# Changing a nanobody against a STAS domain protein

The target is a STAS domain-containing protein from Actinomycetes.

Target sequence: MLPLTDRPGWRAAGEISLLTRPAWERTLDRLARSDEETCHLELSAVTFVDVAGVSALAMTAQGLPQGRRIVLEEPPDTLRRVLDMFWPDLLSVEVMGR

Starting nanobody, numbered sequentially along the chain: QVQLVESGGGMVQPGGSLRLSCAASGFRFLLYPMSWVRRAPGKGPEWVSTIIGLNGNAYYADSVKGRFTISRDNAKNTLYLQMNSLKPEDTALYYCARVLVDRDGTPTYDYWGQGTQVTVSS

All structures and changes in binding here are computer predictions, with nothing measured in the lab.

1. What do L31W in the binder's CDR1 and G105S in its CDR3 do together? They give a predicted loss against the parent, the best design so far. L31 rests against the target's A52 and A56 and makes a backbone hydrogen bond to its S55, while G105 only grazes target T78, R81 and M85. Tryptophan may be too bulky for that helical surface, but the variant has no reliable pose, and either change could be responsible.

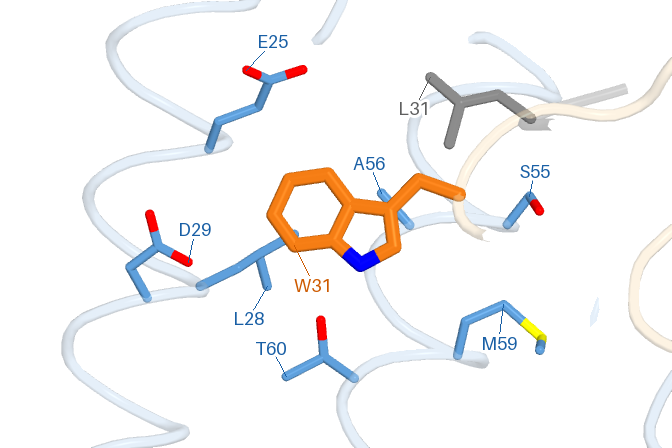
L31W beside target S55, A56 and M59, with the old side chain gray, the new one orange and target residues blue. Each close-up shows one of several predicted models, with close polar atoms joined by dashes; the text counts only contacts that most of the models share.

2. How does the binder fare with L31G and, in CDR3, P107L? The modelled interface deteriorates sharply, and the parent stays. Glycine removes the side chain that covers the target's A52 and A56, and leucine replaces a proline lying against target M85. Lost packing or looser loops could explain the result, though the new contacts are uncertain and this step cannot separate the changes.

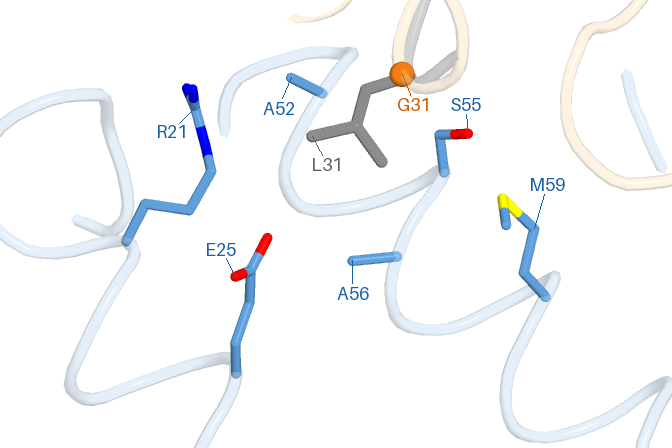
L31G laid onto the parent's pose, near target A52, S55 and A56.

3. What happens with I52W alone, in CDR2? It is expected to hurt. The parent's I52 sits against the target's aromatic pair, F86 and W87. Tryptophan is also hydrophobic, yet the variant cannot be placed with confidence, which suggests that this spot needs a particular shape as well as a greasy side chain.

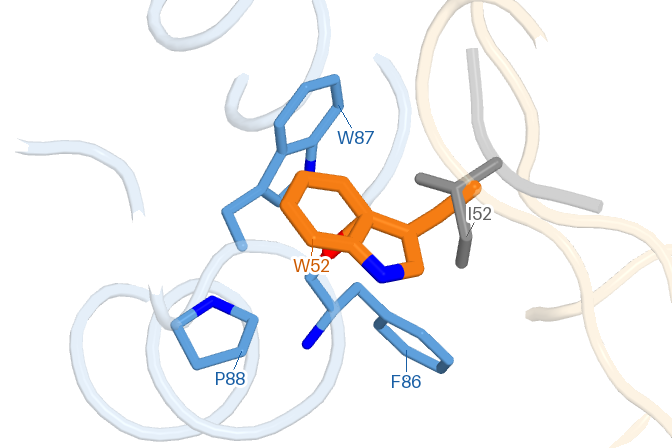
I52W with target F86, W87 and P88.

4. What about pairing L31Y with I52H? The predicted loss is large. Both changes put a ring with polar atoms where an aliphatic side chain meets nonpolar target surface: A52 and A56 for binder position 31, F86 and W87 for position 52. The rings may fit poorly or bury polar groups without partners, but there is no dependable pose to check.

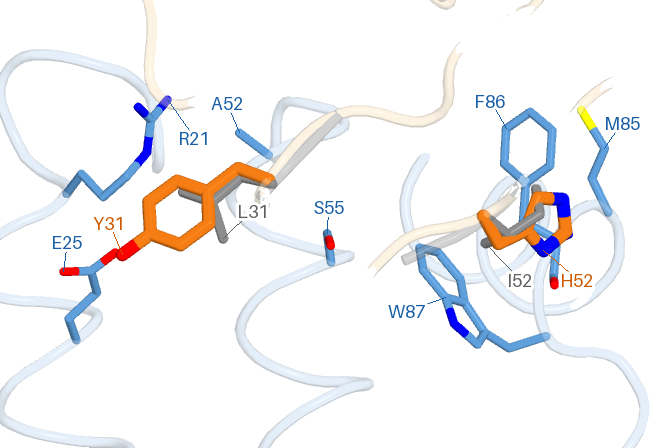
L31Y and I52H laid onto the parent's pose, with target A52, S55, F86 and W87.

5. What does P107L do by itself? Predicted binding is essentially unchanged, so the parent keeps its proline. Leucine preserves the contact with target M85 and also reaches F86, but the added contact brings no evident benefit here. The result does suggest that the loss in step 2 comes from L31G, alone or in combination.

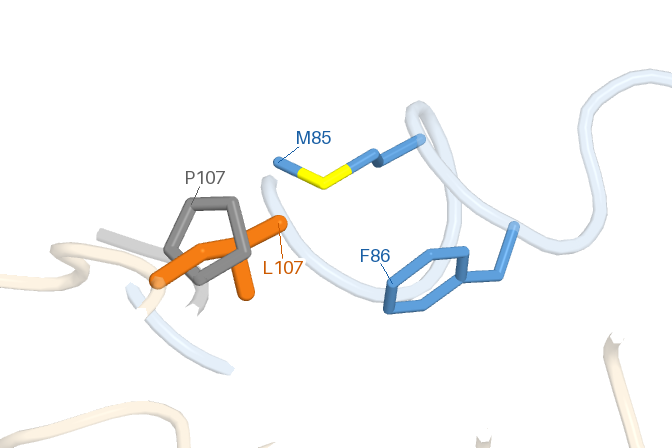
P107L next to target M85 and F86.

6. Does I52L, a swap between isomers, make a difference? Yes, this variant is expected to be a weaker binder. Isoleucine packs against target F86 and W87, whereas with leucine the binder's placement becomes uncertain. The two side chains share their size and differ in where they branch, so, taken with step 3, the likely lesson is that isoleucine's shape matters.

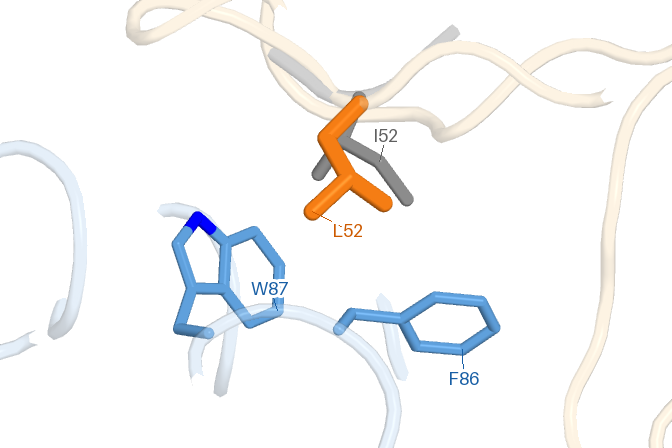
I52L beside target F86 and W87.

7. How do the CDR3 changes R103M and D104W play out? They are expected to hurt badly. In the parent, R103 forms a salt bridge with target E15 and leans on F48, while D104 has a backbone hydrogen bond to target R81. Methionine cannot form a salt bridge, and tryptophan adds considerable bulk next door. Either might unsettle the loop, and no trustworthy pose emerges.

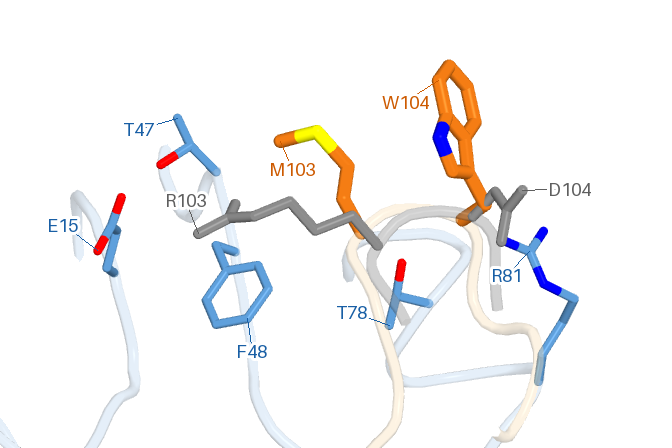
R103M and D104W among target E15, F48 and R81.

8. What if the only change is R103V? The result is a large predicted loss. Valine has no charge to offer the target's E15 and is probably too short to cover F48 as arginine does. Its actual contacts are unresolved, but changing this one binder residue is enough to undermine the modelled complex.

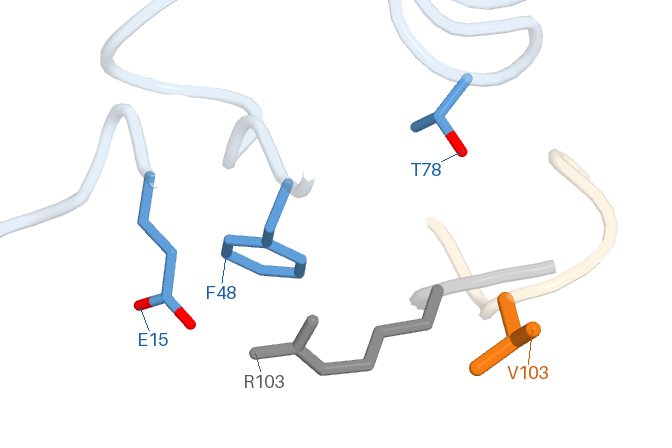
R103V with target E15, F48 and T78.

9. How does an aromatic ring do there, with R103Y? The modelled interface again deteriorates severely, leaving no convincing pose. In principle tyrosine could stack against target F48, but it cannot supply a positive charge for E15. It seems that size and packing potential alone do not replace arginine.

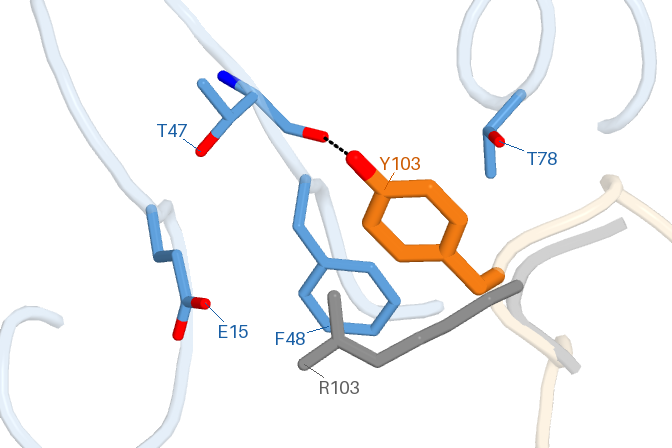
R103Y near target E15, T47 and F48.

10. What comes of V101Y with D104S, both in CDR3? This is expected to be a much weaker binder. V101 nestles against the target's V51 and V82, where tyrosine may not have room. Serine could in principle keep the backbone hydrogen bond from position 104 to target R81, though it removes a negative charge. With the new pose in doubt, neither change can be singled out.

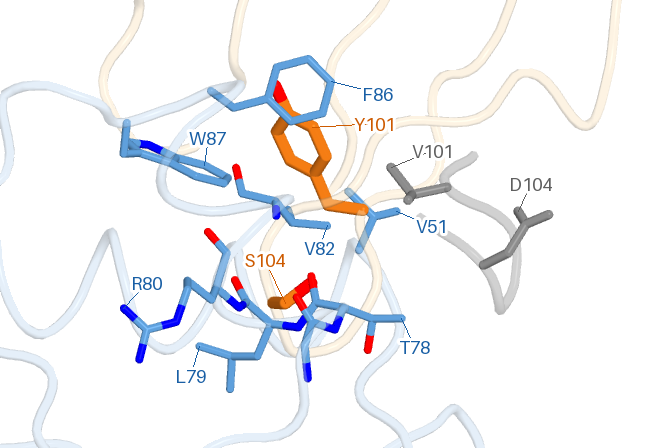
V101Y and D104S laid onto the parent's pose, with target V51, T78 and V82.

11. And a polar residue at position 103, through R103Q? It brings a predicted loss, though a smaller one than valine or tyrosine. Glutamine is flexible and can donate hydrogen bonds, so it may mimic part of arginine's role near target E15 and F48. It still lacks the charge for a salt bridge, and its contacts cannot be assigned reliably. The starting design remains the parent.

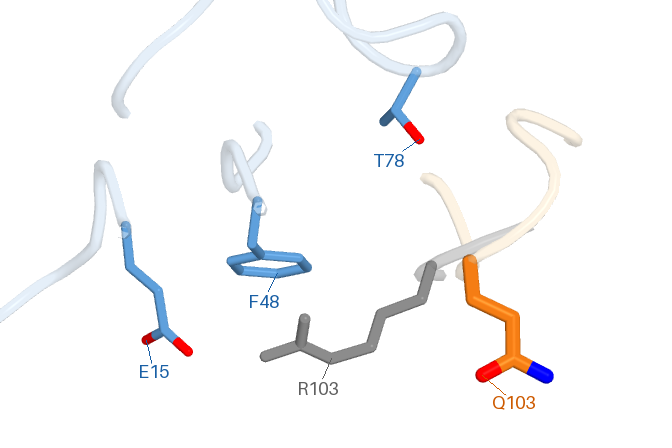
R103Q alongside target E15, F48 and T78.

12. What is the effect of N55G in CDR2 together with G105A in CDR3? The modelled interface improves, and both changes pass into a new parent. N55 only brushes target Q62, and glycine there has no lasting contact. At position 105, alanine turns a glancing approach into packing against target R81. That added methyl group is a plausible source of the gain, but glycine might also ease the CDR2 turn, and neither is tested alone.

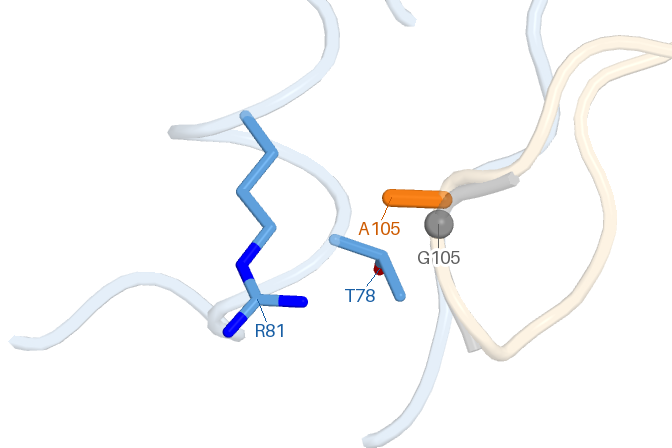
G105A beside target T78 and R81.

13. How does this parent respond to I52L and L54N in CDR2? It suffers a large predicted loss, so neither is kept. The parent's L54 lies against target M59, a hydrophobic pairing that polar asparagine would suit poorly, and I52 meets target F86 and W87. The variant's pose is unreliable. Since I52L alone costs less in step 6, L54N may add to the damage, although the parents differ.

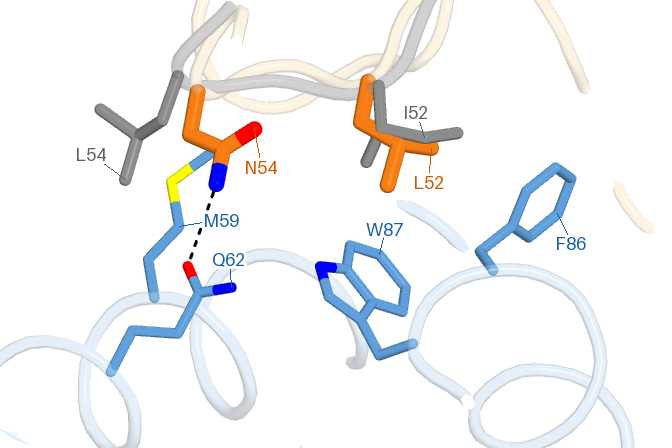
I52L and L54N with target M59, F86 and W87.

14. Where do P33G in CDR1 and Y59E in CDR2 lead? The pair is expected to hurt greatly. P33 fits against target V51 and F86, while the binder's Y59 skims target M85, F86 and P88. Glycine gives up proline's ring and rigidity, and glutamate brings a charge toward a nonpolar patch. Both are plausible costs, with no firm pose to distinguish them.

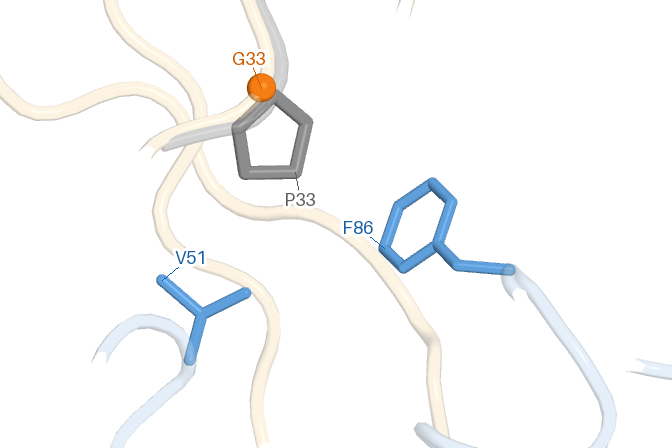
P33G laid onto the parent's pose, by target V51 and F86.

15. What does L100F do in CDR3? It yields a predicted gain and joins the parent. L100 makes only marginal contact with target V51, and phenylalanine has no consistent contact with the target at all. The contacts therefore do not explain the result; an effect on the loop's own shape is one possibility.

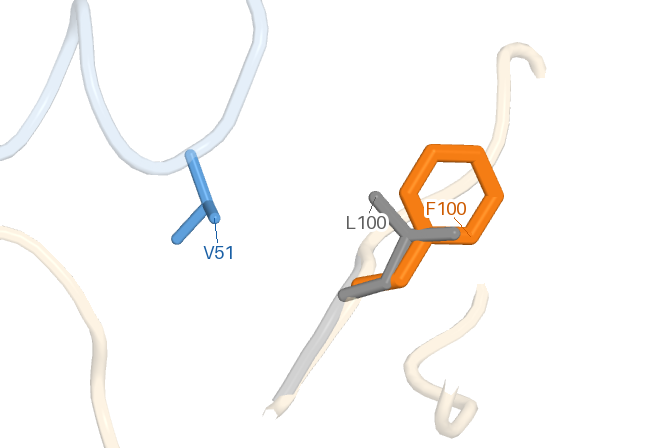
L100F with target V51.

16. What follows from L31R combined with R103K? The modelled interface deteriorates heavily, and both are dropped. Arginine puts a charge where L31 covers the target's A52 and A56. Lysine keeps the positive charge at position 103, but has less reach toward target E15 and no flat guanidinium group to lay against F48. The binder cannot be placed reliably, and whether lysine alone would serve stays open.

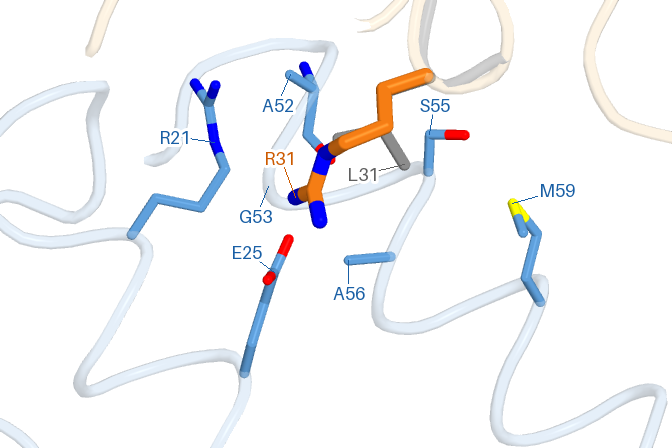
L31R laid onto the parent's pose, near target A52, S55 and A56.

17. What does P107L do in the current parent? This time it gives a large predicted gain and is kept. Where proline touches target M85, leucine packs against R81, M85 and F86. Elsewhere, the binder's T50 and Y59 now pack against target F86, and its N57 hydrogen bonds to the F86 backbone. Binder Y32 loses its contact with target V51, and D104 its backbone hydrogen bond to R81. The same change is neutral in step 5, so its value appears to depend on one or more of N55G, G105A and L100F.

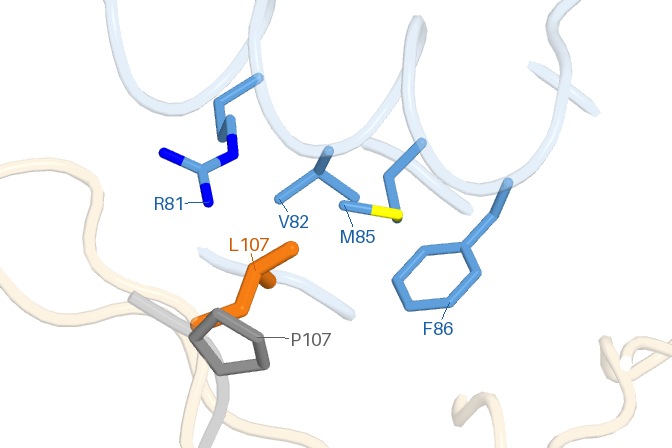
P107L among target R81, V82, M85 and F86.

The best design overall carries N55G, L100F, G105A and P107L. Its modelled interface is confident, and it is expected to be a much stronger binder than the start.

Final sequence: QVQLVESGGGMVQPGGSLRLSCAASGFRFLLYPMSWVRRAPGKGPEWVSTIIGLGGNAYYADSVKGRFTISRDNAKNTLYLQMNSLKPEDTALYYCARVFVDRDATLTYDYWGQGTQVTVSS

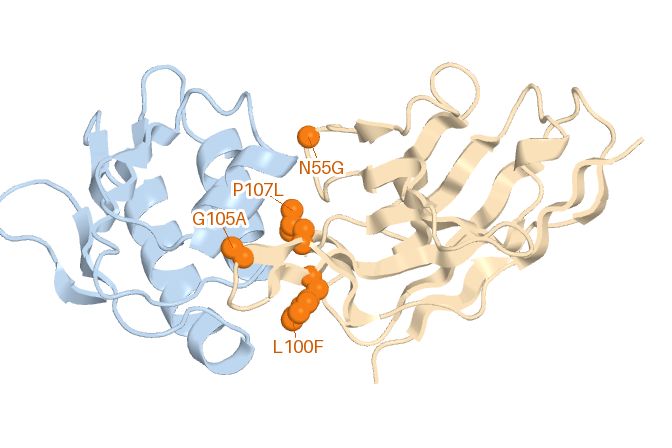
The whole final complex, with the target pale blue, the binder pale orange and the side chains that differ from the start as orange spheres.

Against this target, the predictions favor closely fitted hydrophobic packing around F86. The binder's P33, T50, I52, Y59, V99 and L107 all meet that residue, while N57 and Y59 hydrogen bond to its backbone. Position 52 prefers isoleucine to both leucine and tryptophan. Nearby, binder L30 and L54 cover target M59, L31 covers A52 and A56, and V101 sits against V51 and V82. Aliphatic side chains look best at binder positions 31, 54 and 101, though that evidence comes from paired changes.

The predictions also favor arginine at binder position 103, where it pairs with target E15 and packs against F48. The salt bridge from binder R28 to target E25 is present too, but untested. Along the target's R81 to F86 stretch, the favored arrangement is a small alanine at position 105 and leucine at 107, in a binder that also carries G55 and F100.

The changes to avoid are those that remove the charge at position 103 or reshape I52 and, more tentatively, those that put bulky rings, polar groups or glycine in place of the binder's snug aliphatic contacts.